Scientist: The target is a bacterial YjzC family protein: MPVFQKEKTMASKPVFRPGQEAPRSGQWEQIGPRGGRTGNERTVTRGEPLPPTPRPGMGYILVDPTKHGGRSK

The starting nanobody, numbered sequentially, is: QVQLVESGGGSVQAGGSLRLSCAASGNISIIFTVGWFRQAPGKEREGVAALDVLLGDTYYADSVKGRFTVSLDNAKNTVYLQMNSLKPEDTALYYCAASTNPDGEVSAKPEAWDYWGQGTQVTVSA

The predicted pose of the binder on its target:
């Protein structure tokens, strides 16, 4: 049976808004209103709302997930 | 509940290209990976490509590497499979599948996938 091989090329990431519940724990990076990467990361736990941003129109992308978060569920 | 609907299949001559679409609807917030599988008559369903929805990581079977590209349009909740340099061996019923496993592990085994579309036919003639 064939197996999947990971590629280095990545698809685009969904942008989440402040107040939306994080679907996955990890480091979430704030992005600007025009999609610019800021490098400012916030640690957010799955199910917690993404924190407020300093300016309207900013959002978040997941950059570093917590693969084996502290508890299995 | 999640619904997946494939489209974009058709007939093309060898060397040609097609782009498949997989539109997701319903409770899509529980989807962590989307994959493409295919099944030719008399063969087992096999994994073709997959995408981690949140990280954007992409995965391919060796048989399609360099020819197929998976991508995501978040505004439309749609995953695409761009198929280039098609060969007669690519002829199959192509399925979109989704996994709700939050760990993001990607498997080429069909039994690891929770939701399935009904398939779209791709036929590549010599």
């Amino acid at each position: 049976m064939p197996v999947f091989q990971k590629e280095k090329t990545m698809a685009s990431k969904p942008v989440f808004r402040p107040g939306q519940e994080a679907p996955r724990s990890g480091q979430w990076e704030q992005i600007g209103p025009r999609g610019g990467r800021t490098g400012n990361e916030r640690t957010v736990t799955r199910g917690e709302p993404l924190p407020p941003t300093p300016r309207p129109g900013m959002g978040y992308i997941l950059v570093d997930p917590t693969k084996h978060g502290g508890r299995s569920k | 509940q999640v619904q997946l609907v494939e489209s974009g299949g058709g007939s093309v001559q060898a060397g040609g290209s097609l782009r498949l679409s997989c539109a997701a609807s319903g409770n899509i917030s529980i989807i962590f990976t989307v994959g493409w599988f295919r099944q030719a008559p008399g063969k087992e369903r096999e994994g073709v490509a997959a995408l981690d929805v949140l990280l954007g990581d992409t995965y391919y079977a060796d048989s399609v590497k360099g020819r197929f590209t998976v991508s995501l349009d978040n505004a439309k909740n749609t995953v695409y499979l761009q198929m280039n340099s098609l060969k007669p061996e690519d002829t199959a019923l192509y399925y979109c599948a989704a996994s709700t496993n939050p760990d993001g592990e990607v498997s080429a085994k069909p039994e690891a996938w929770d939701y399935w579309g009904q398939g779209t036919q791709v036929t590549v003639s010599a």

Colleague: All structures and binding effects here are computed predictions, not measurements.

Scientist: The first step is Y59L+S107M. Binder Tyr59 rests against target Phe4, Gln5 and Lys6, while Ser107 grazes that phenylalanine. Tighter, looser or the same?

Colleague: Looser, by prediction, so the starting design stays the parent. No reliable pose emerges to explain why.

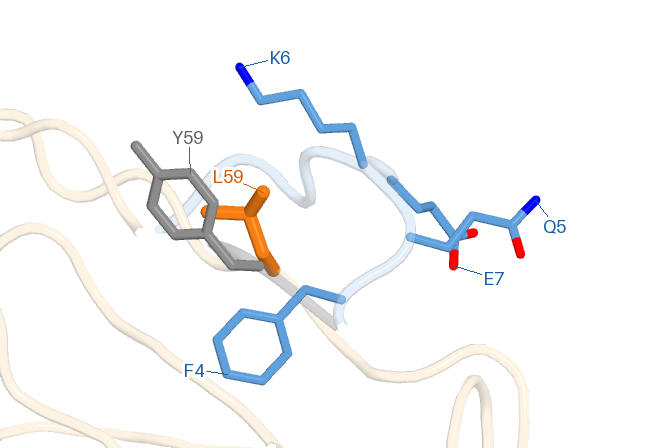
Y59L, old side chain gray and new orange, with target Phe4, Gln5 and Lys6 in blue. In every panel, a dashed line is a polar contact in that particular model; some don't hold up in repeat predictions, and the text doesn't count them.

Scientist: In L55I+G104A+P110R, the old leucine meets target Leu62 and Pro65, the glycine brushes Arg24, and the binder's proline has no steady partner. True or false: binding weakens.

Colleague: True, as modelled. The placement is too uncertain to describe new contacts.

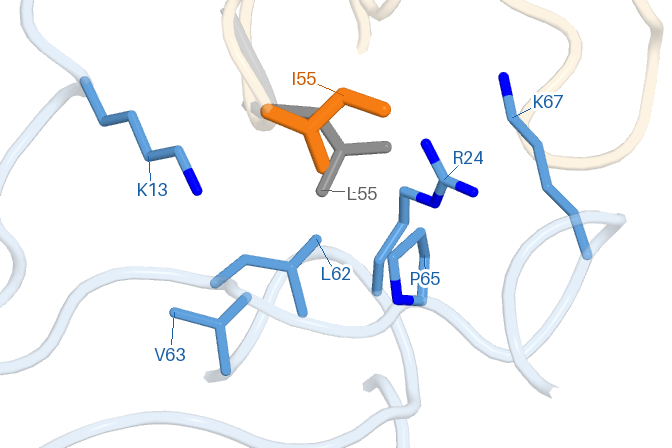
L55I near target Leu62 and Pro65.

Scientist: Binder Ala50 touches target Phe4, and binder Asp103's backbone hydrogen-bonds to target Arg24. Can A50V+D103T out-bind the parent?

Colleague: No, it is predicted to fall short, with no dependable structure to interpret.

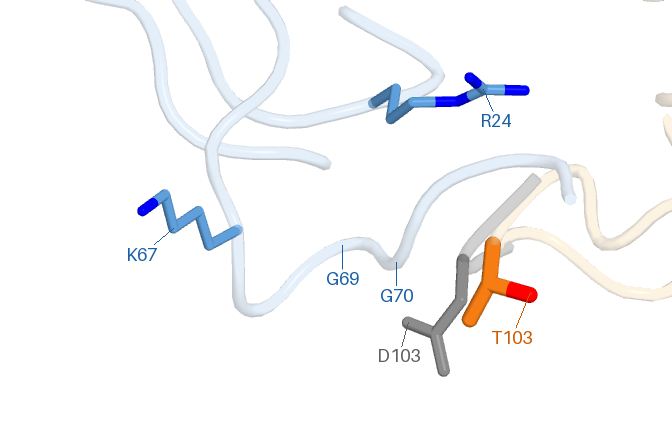
D103T near target Arg24 and Lys67.

Scientist: L54F+Y59L+D103S revisits two positions and replaces a leucine lying against target Phe16, Pro23, Arg24 and Leu62. Your verdict?

Colleague: Predicted looser. Again the pose is unresolved, leaving the cause open.

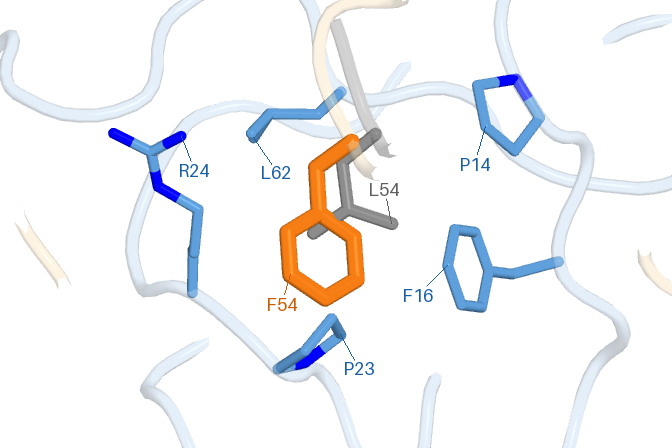
L54F among target Phe16, Pro23, Arg24 and Leu62.

Scientist: F32Q+A50I+L54V changes that leucine, the alanine on target Phe4, and a phenylalanine on target Pro23. True or false: binding weakens.

Colleague: False. Predicted binding is far stronger, and this becomes the parent. Binder Gln32 hydrogen-bonds to target Arg24 and the Pro23 backbone. The valine nestles against target Pro23, Arg24, Trp28 and Leu62, and the isoleucine keeps Phe4. Glutamine plausibly satisfies polar groups that phenylalanine cannot, but the pose also shifts, and no mutation earns sole credit.

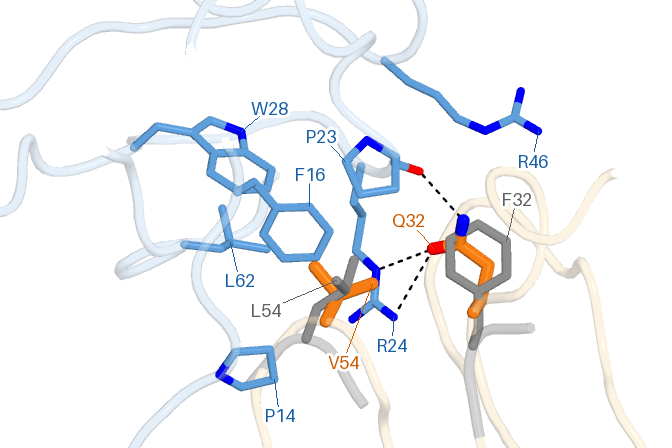
L54V and F32Q with target Pro23, Arg24, Trp28 and Leu62.

Scientist: In I50A+V53T+N101D, the outgoing isoleucine sits on target Phe4, the valine skims Pro14 and Phe16, and the asparagine skims Arg71. Can this beat the parent?

Colleague: Yes, in the prediction, and it is carried forward. Alanine still meets target Phe4, threonine remains peripheral, and aspartate finds no steady partner. Binder Val106 and Ala108 gain packing on target Phe4 and Val3, respectively, so a smaller residue 50 may let them settle closer.

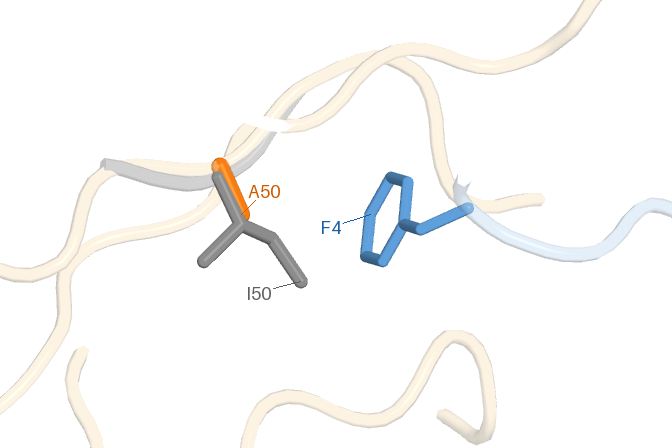
I50A beside target Phe4.

Scientist: D103K+G104A replaces an aspartate now touching target Lys67 and hydrogen-bonding to the His68 backbone, plus the glycine near Arg24. Tighter, looser or unchanged?

Colleague: Tighter, as computed, making it the parent. The lysine has no lasting contact, and the alanine only brushes target Arg24. The benefit may be indirect: hydrogen bonds appear from binder Ser29 to target Glu21, and between the binder's Ile30 backbone and target Arg46.

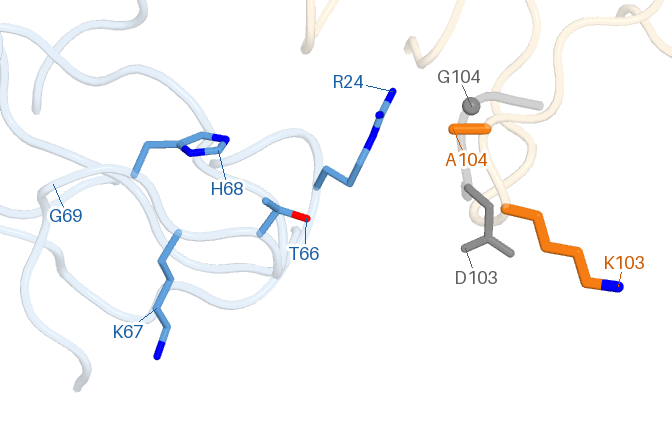
D103K and G104A near target Arg24, Lys67 and His68.

Scientist: Binder Ile31 grazes target Pro23, and binder Tyr59 covers target Phe4, Gln5 and Lys6. True or false: I31L+Y59A weakens binding.

Colleague: True, and the predicted loss is large. Leucine makes no stable contact, while alanine keeps target Phe4 and Lys6 but loses Gln5. The binder's Ser29 and Ile30 bonds vanish too. A methyl group probably cannot replace the ring's broad surface.

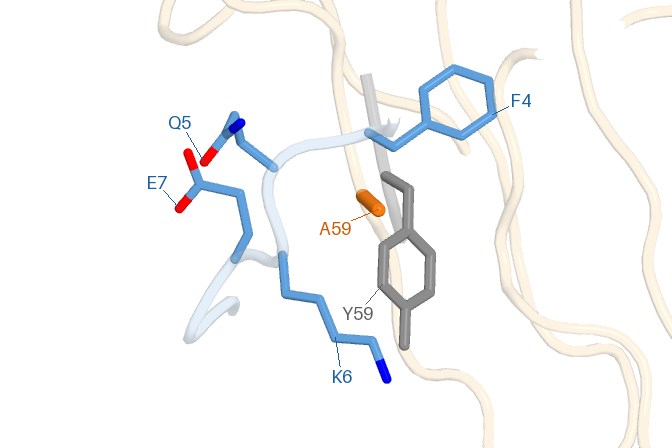
Y59A with target Phe4, Gln5 and Lys6.

Scientist: In T58Y+P102Q+S107T, the original threonine pairs backbones with target Glu7, while the proline and serine lightly touch Arg46 and Phe4. Can it out-bind the parent?

Colleague: No, it is expected to fall short. Glutamine packs against target Arg46 and the new threonine still skims Phe4, but tyrosine loses the backbone bond. That pairing may matter more than the added packing.

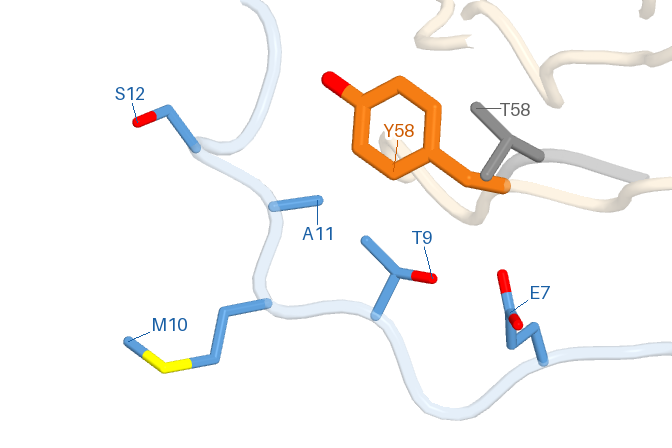
T58Y near target Glu7, Thr9 and Met10.

Scientist: Q32N+V54I+W113Y changes the glutamine bonded to target Pro23 and Arg24, the valine packed beside them, and a tryptophan grazing Phe4. Your verdict?

Colleague: Far looser, by prediction. Asparagine keeps bonds to both partners, but its own backbone releases target Arg24. Isoleucine adds target Phe16, tyrosine stays marginal, and binder Ser29 loses its bond. The shorter amide may fit this network poorly.

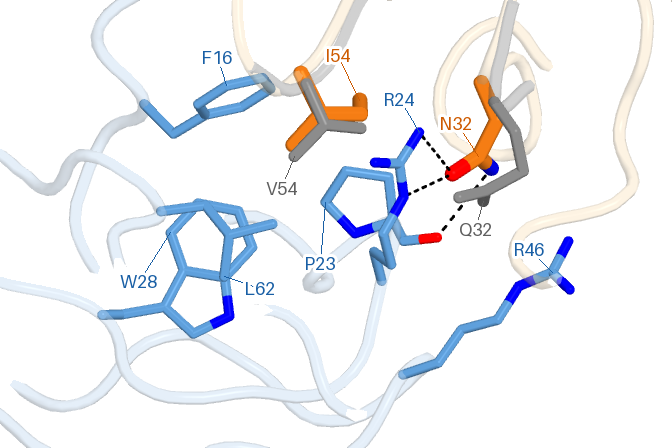
V54I and Q32N with target Phe16, Pro23 and Arg24.

Scientist: Q32W+D57N replaces the same glutamine and an aspartate salt-bridged to target Lys6. True or false: binding weakens.

Colleague: True, modelled binding is much weaker. Tryptophan lies against target Arg24 and keeps the backbone bond, but glutamine's other bonds go. Neutral asparagine touches target Lys6 without a salt bridge, and the binder's Ser29 and Ile30 bonds disappear. These polar losses seem to outweigh a new bridge from binder Asp114 to target Arg71.

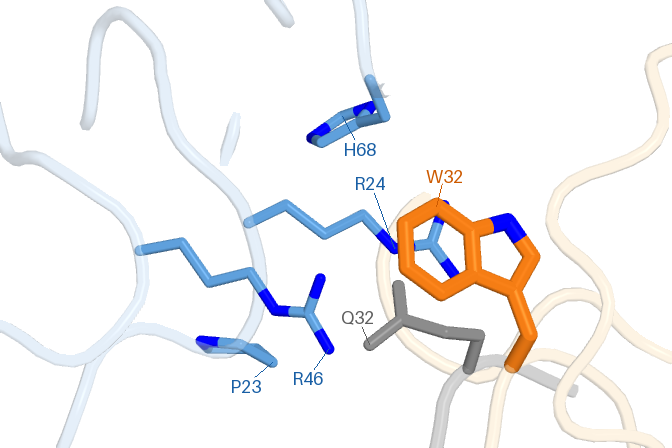
Q32W beside target Pro23 and Arg24.

Scientist: Binder Ser29 bonds to target Glu21, and the binder's Ile30 and Thr100 backbones bond to target Arg46. Can S29Y+I30Q+T100W beat the parent?

Colleague: No, it falls far short in the prediction. Tyrosine packs against target Glu21, while the others merely brush Arg46. Larger side chains may displace the loops, breaking even bonds made by backbone.

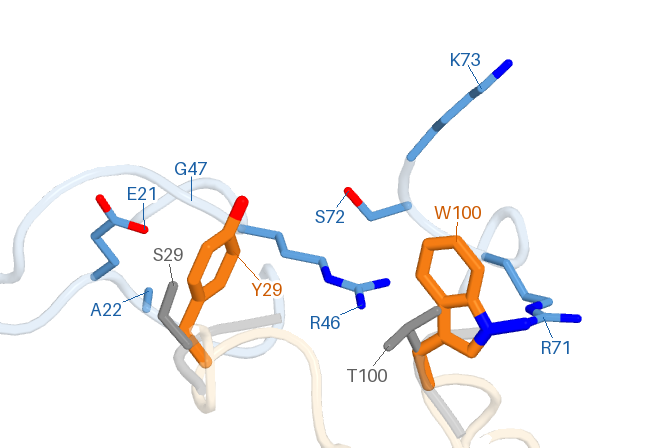
S29Y and T100W near target Glu21 and Arg46.

Scientist: S29L+T100I+A104E replaces that serine and threonine, plus the alanine skimming target Arg24. Tighter, looser or the same?

Colleague: Predicted looser. Leucine contacts target Glu21 and Pro23, isoleucine only grazes Arg46 and Arg71, and the new glutamate has no steady partner. A hydrocarbon is probably a poor substitute for a hydroxyl facing a carboxylate.

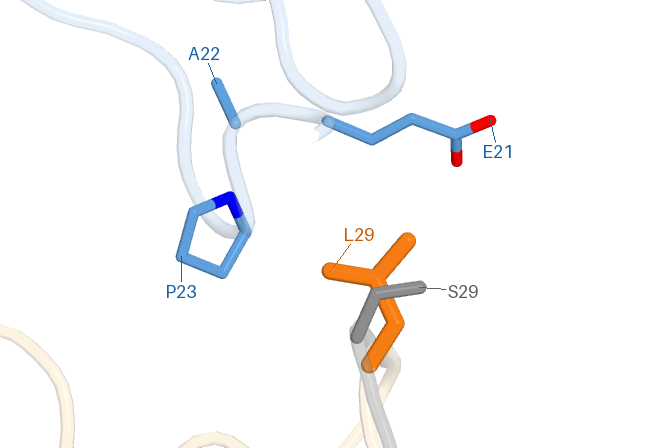
S29L beside target Glu21 and Pro23.

Scientist: V54I+V106I+W113Y changes the valine by target Trp28, another on Phe4, and the tryptophan at Phe4's edge. True or false: binding weakens.

Colleague: True, as computed. All keep their contacts and binder Ile54 adds target Phe16, yet binder Ser29 loses its bond. Extra bulk may nudge the nanobody out of alignment.

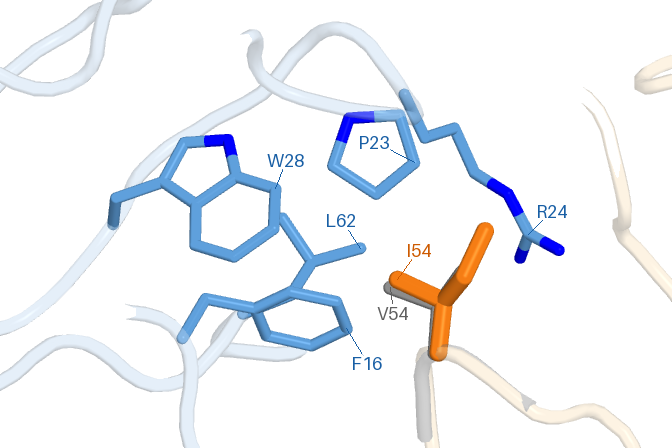
V54I among target Phe16, Pro23, Trp28 and Leu62.

Scientist: V54L+A112G swaps the valine by target Trp28 back to leucine and changes an alanine without steady contacts. Can it out-bind the parent?

Colleague: No, predicted binding drops sharply. Leucine trades target Trp28 for Phe16, and the binder's Ser29 and Ile30 bonds break. Compact valine seems to fit better, though glycine could also loosen CDR3.

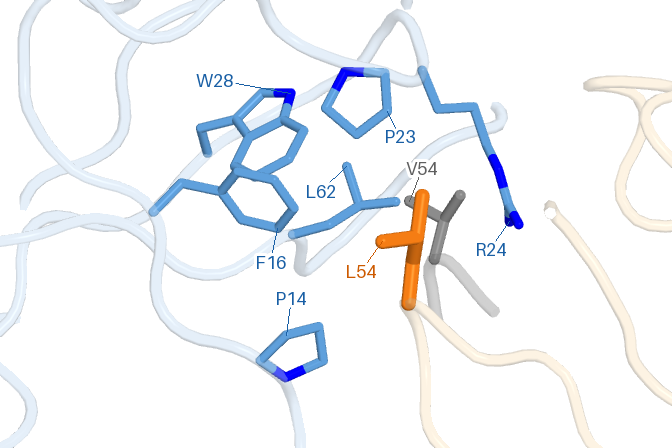
V54L with target Phe16, Trp28 and Leu62.

Scientist: Q32N+V54I+L55Y alters the glutamine and valine at target Pro23 and Arg24, plus a leucine resting on Leu62. Your verdict?

Colleague: Far looser, as modelled. Tyrosine spreads across target Leu62, Val63 and Pro65, and its backbone bonds to Lys13. But asparagine releases target Pro23, isoleucine trades Leu62 for Phe16, and the binder's Ser29 and Ile30 bonds go. Wider packing apparently cannot compensate.

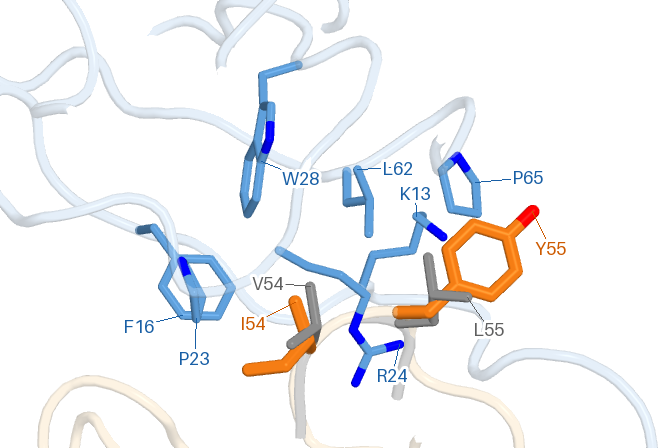
L55Y and V54I near target Lys13, Phe16, Leu62 and Pro65.

Scientist: Binder Val106 touches target Phe4, and binder Ala108 fits against target Pro2, Val3 and Phe4. True or false: V106M+A108F weakens binding.

Colleague: True, by a wide predicted margin. Methionine loses steady contact, the new ring reaches only target Phe4, and binder Ser29's bond is lost. This spot probably lacks room for large residues.

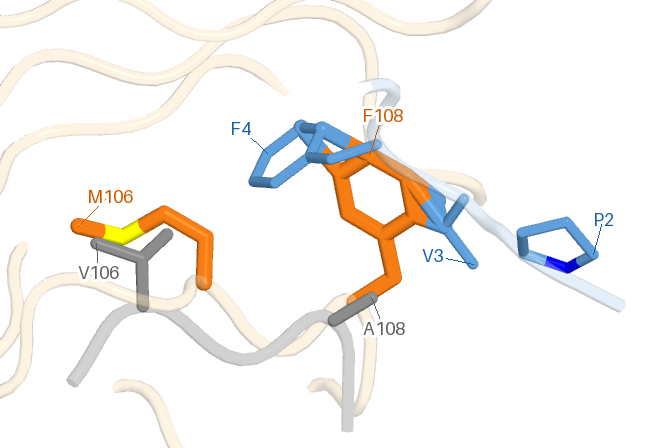
A108F and V106M with target Pro2, Val3 and Phe4.

Scientist: A50L+D52E+T58N replaces the alanine on target Phe4, an aspartate salt-bridged to Arg24, and the threonine paired with Glu7's backbone. Can it beat the parent?

Colleague: No, it is predicted to bind far more weakly. Those interactions survive, but the binder loses Ile30's bond, Val106's packing on target Phe4 and Ala108's on target Val3. That echoes the Ile50 design and suggests crowding, though leucine's effect is not isolated.

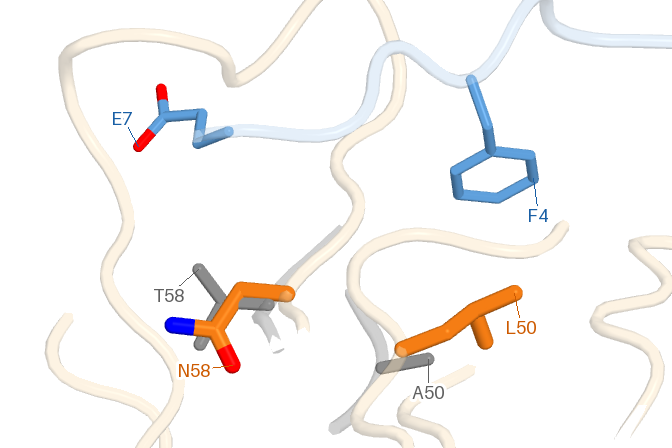
T58N and A50L with target Phe4 and Glu7.

Scientist: Which design comes out best?

Colleague: The parent from the seventh step, predicted to bind far better than the start. It carries F32Q+V53T+L54V+N101D+D103K+G104A: QVQLVESGGGSVQAGGSLRLSCAASGNISIIQTVGWFRQAPGKEREGVAALDTVLGDTYYADSVKGRFTVSLDNAKNTVYLQMNSLKPEDTALYYCAASTDPKAEVSAKPEAWDYWGQGTQVTVSA

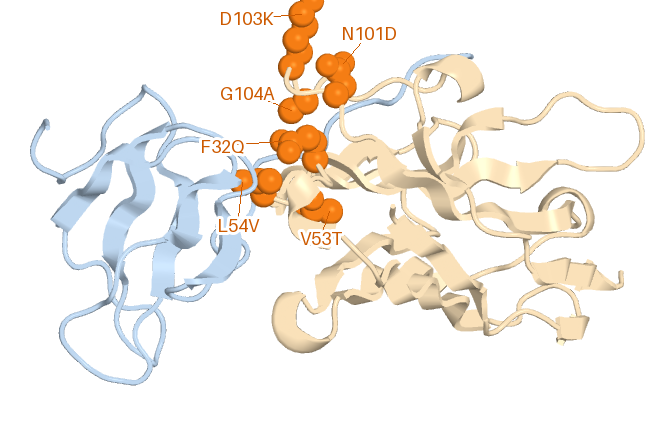
The final complex, target pale blue and binder pale orange, with side chains that differ from the start as orange spheres.

Scientist: So what does this target want from a binder?

Colleague: Around target Pro23 and Arg24, the predictions favor a hydrogen-bonding glutamine at binder position 32, an aspartate at 52 and a compact valine at 54. They also favor keeping binder Ser29 bonded to target Glu21, and the backbones at 30 and 100 bonded to target Arg46.

Around target Phe4, they favor the binder's aromatic Tyr59 with small, nonpolar Ala50, Val106 and Ala108. Nearby, binder Asp57 balances target Lys6, while binder Thr58 and Tyr60 pair with the target's backbone.

Because mutations come in groups, these preferences are inferences. The recurring thing to avoid is bulk that adds local packing but disturbs the hydrogen bonds elsewhere.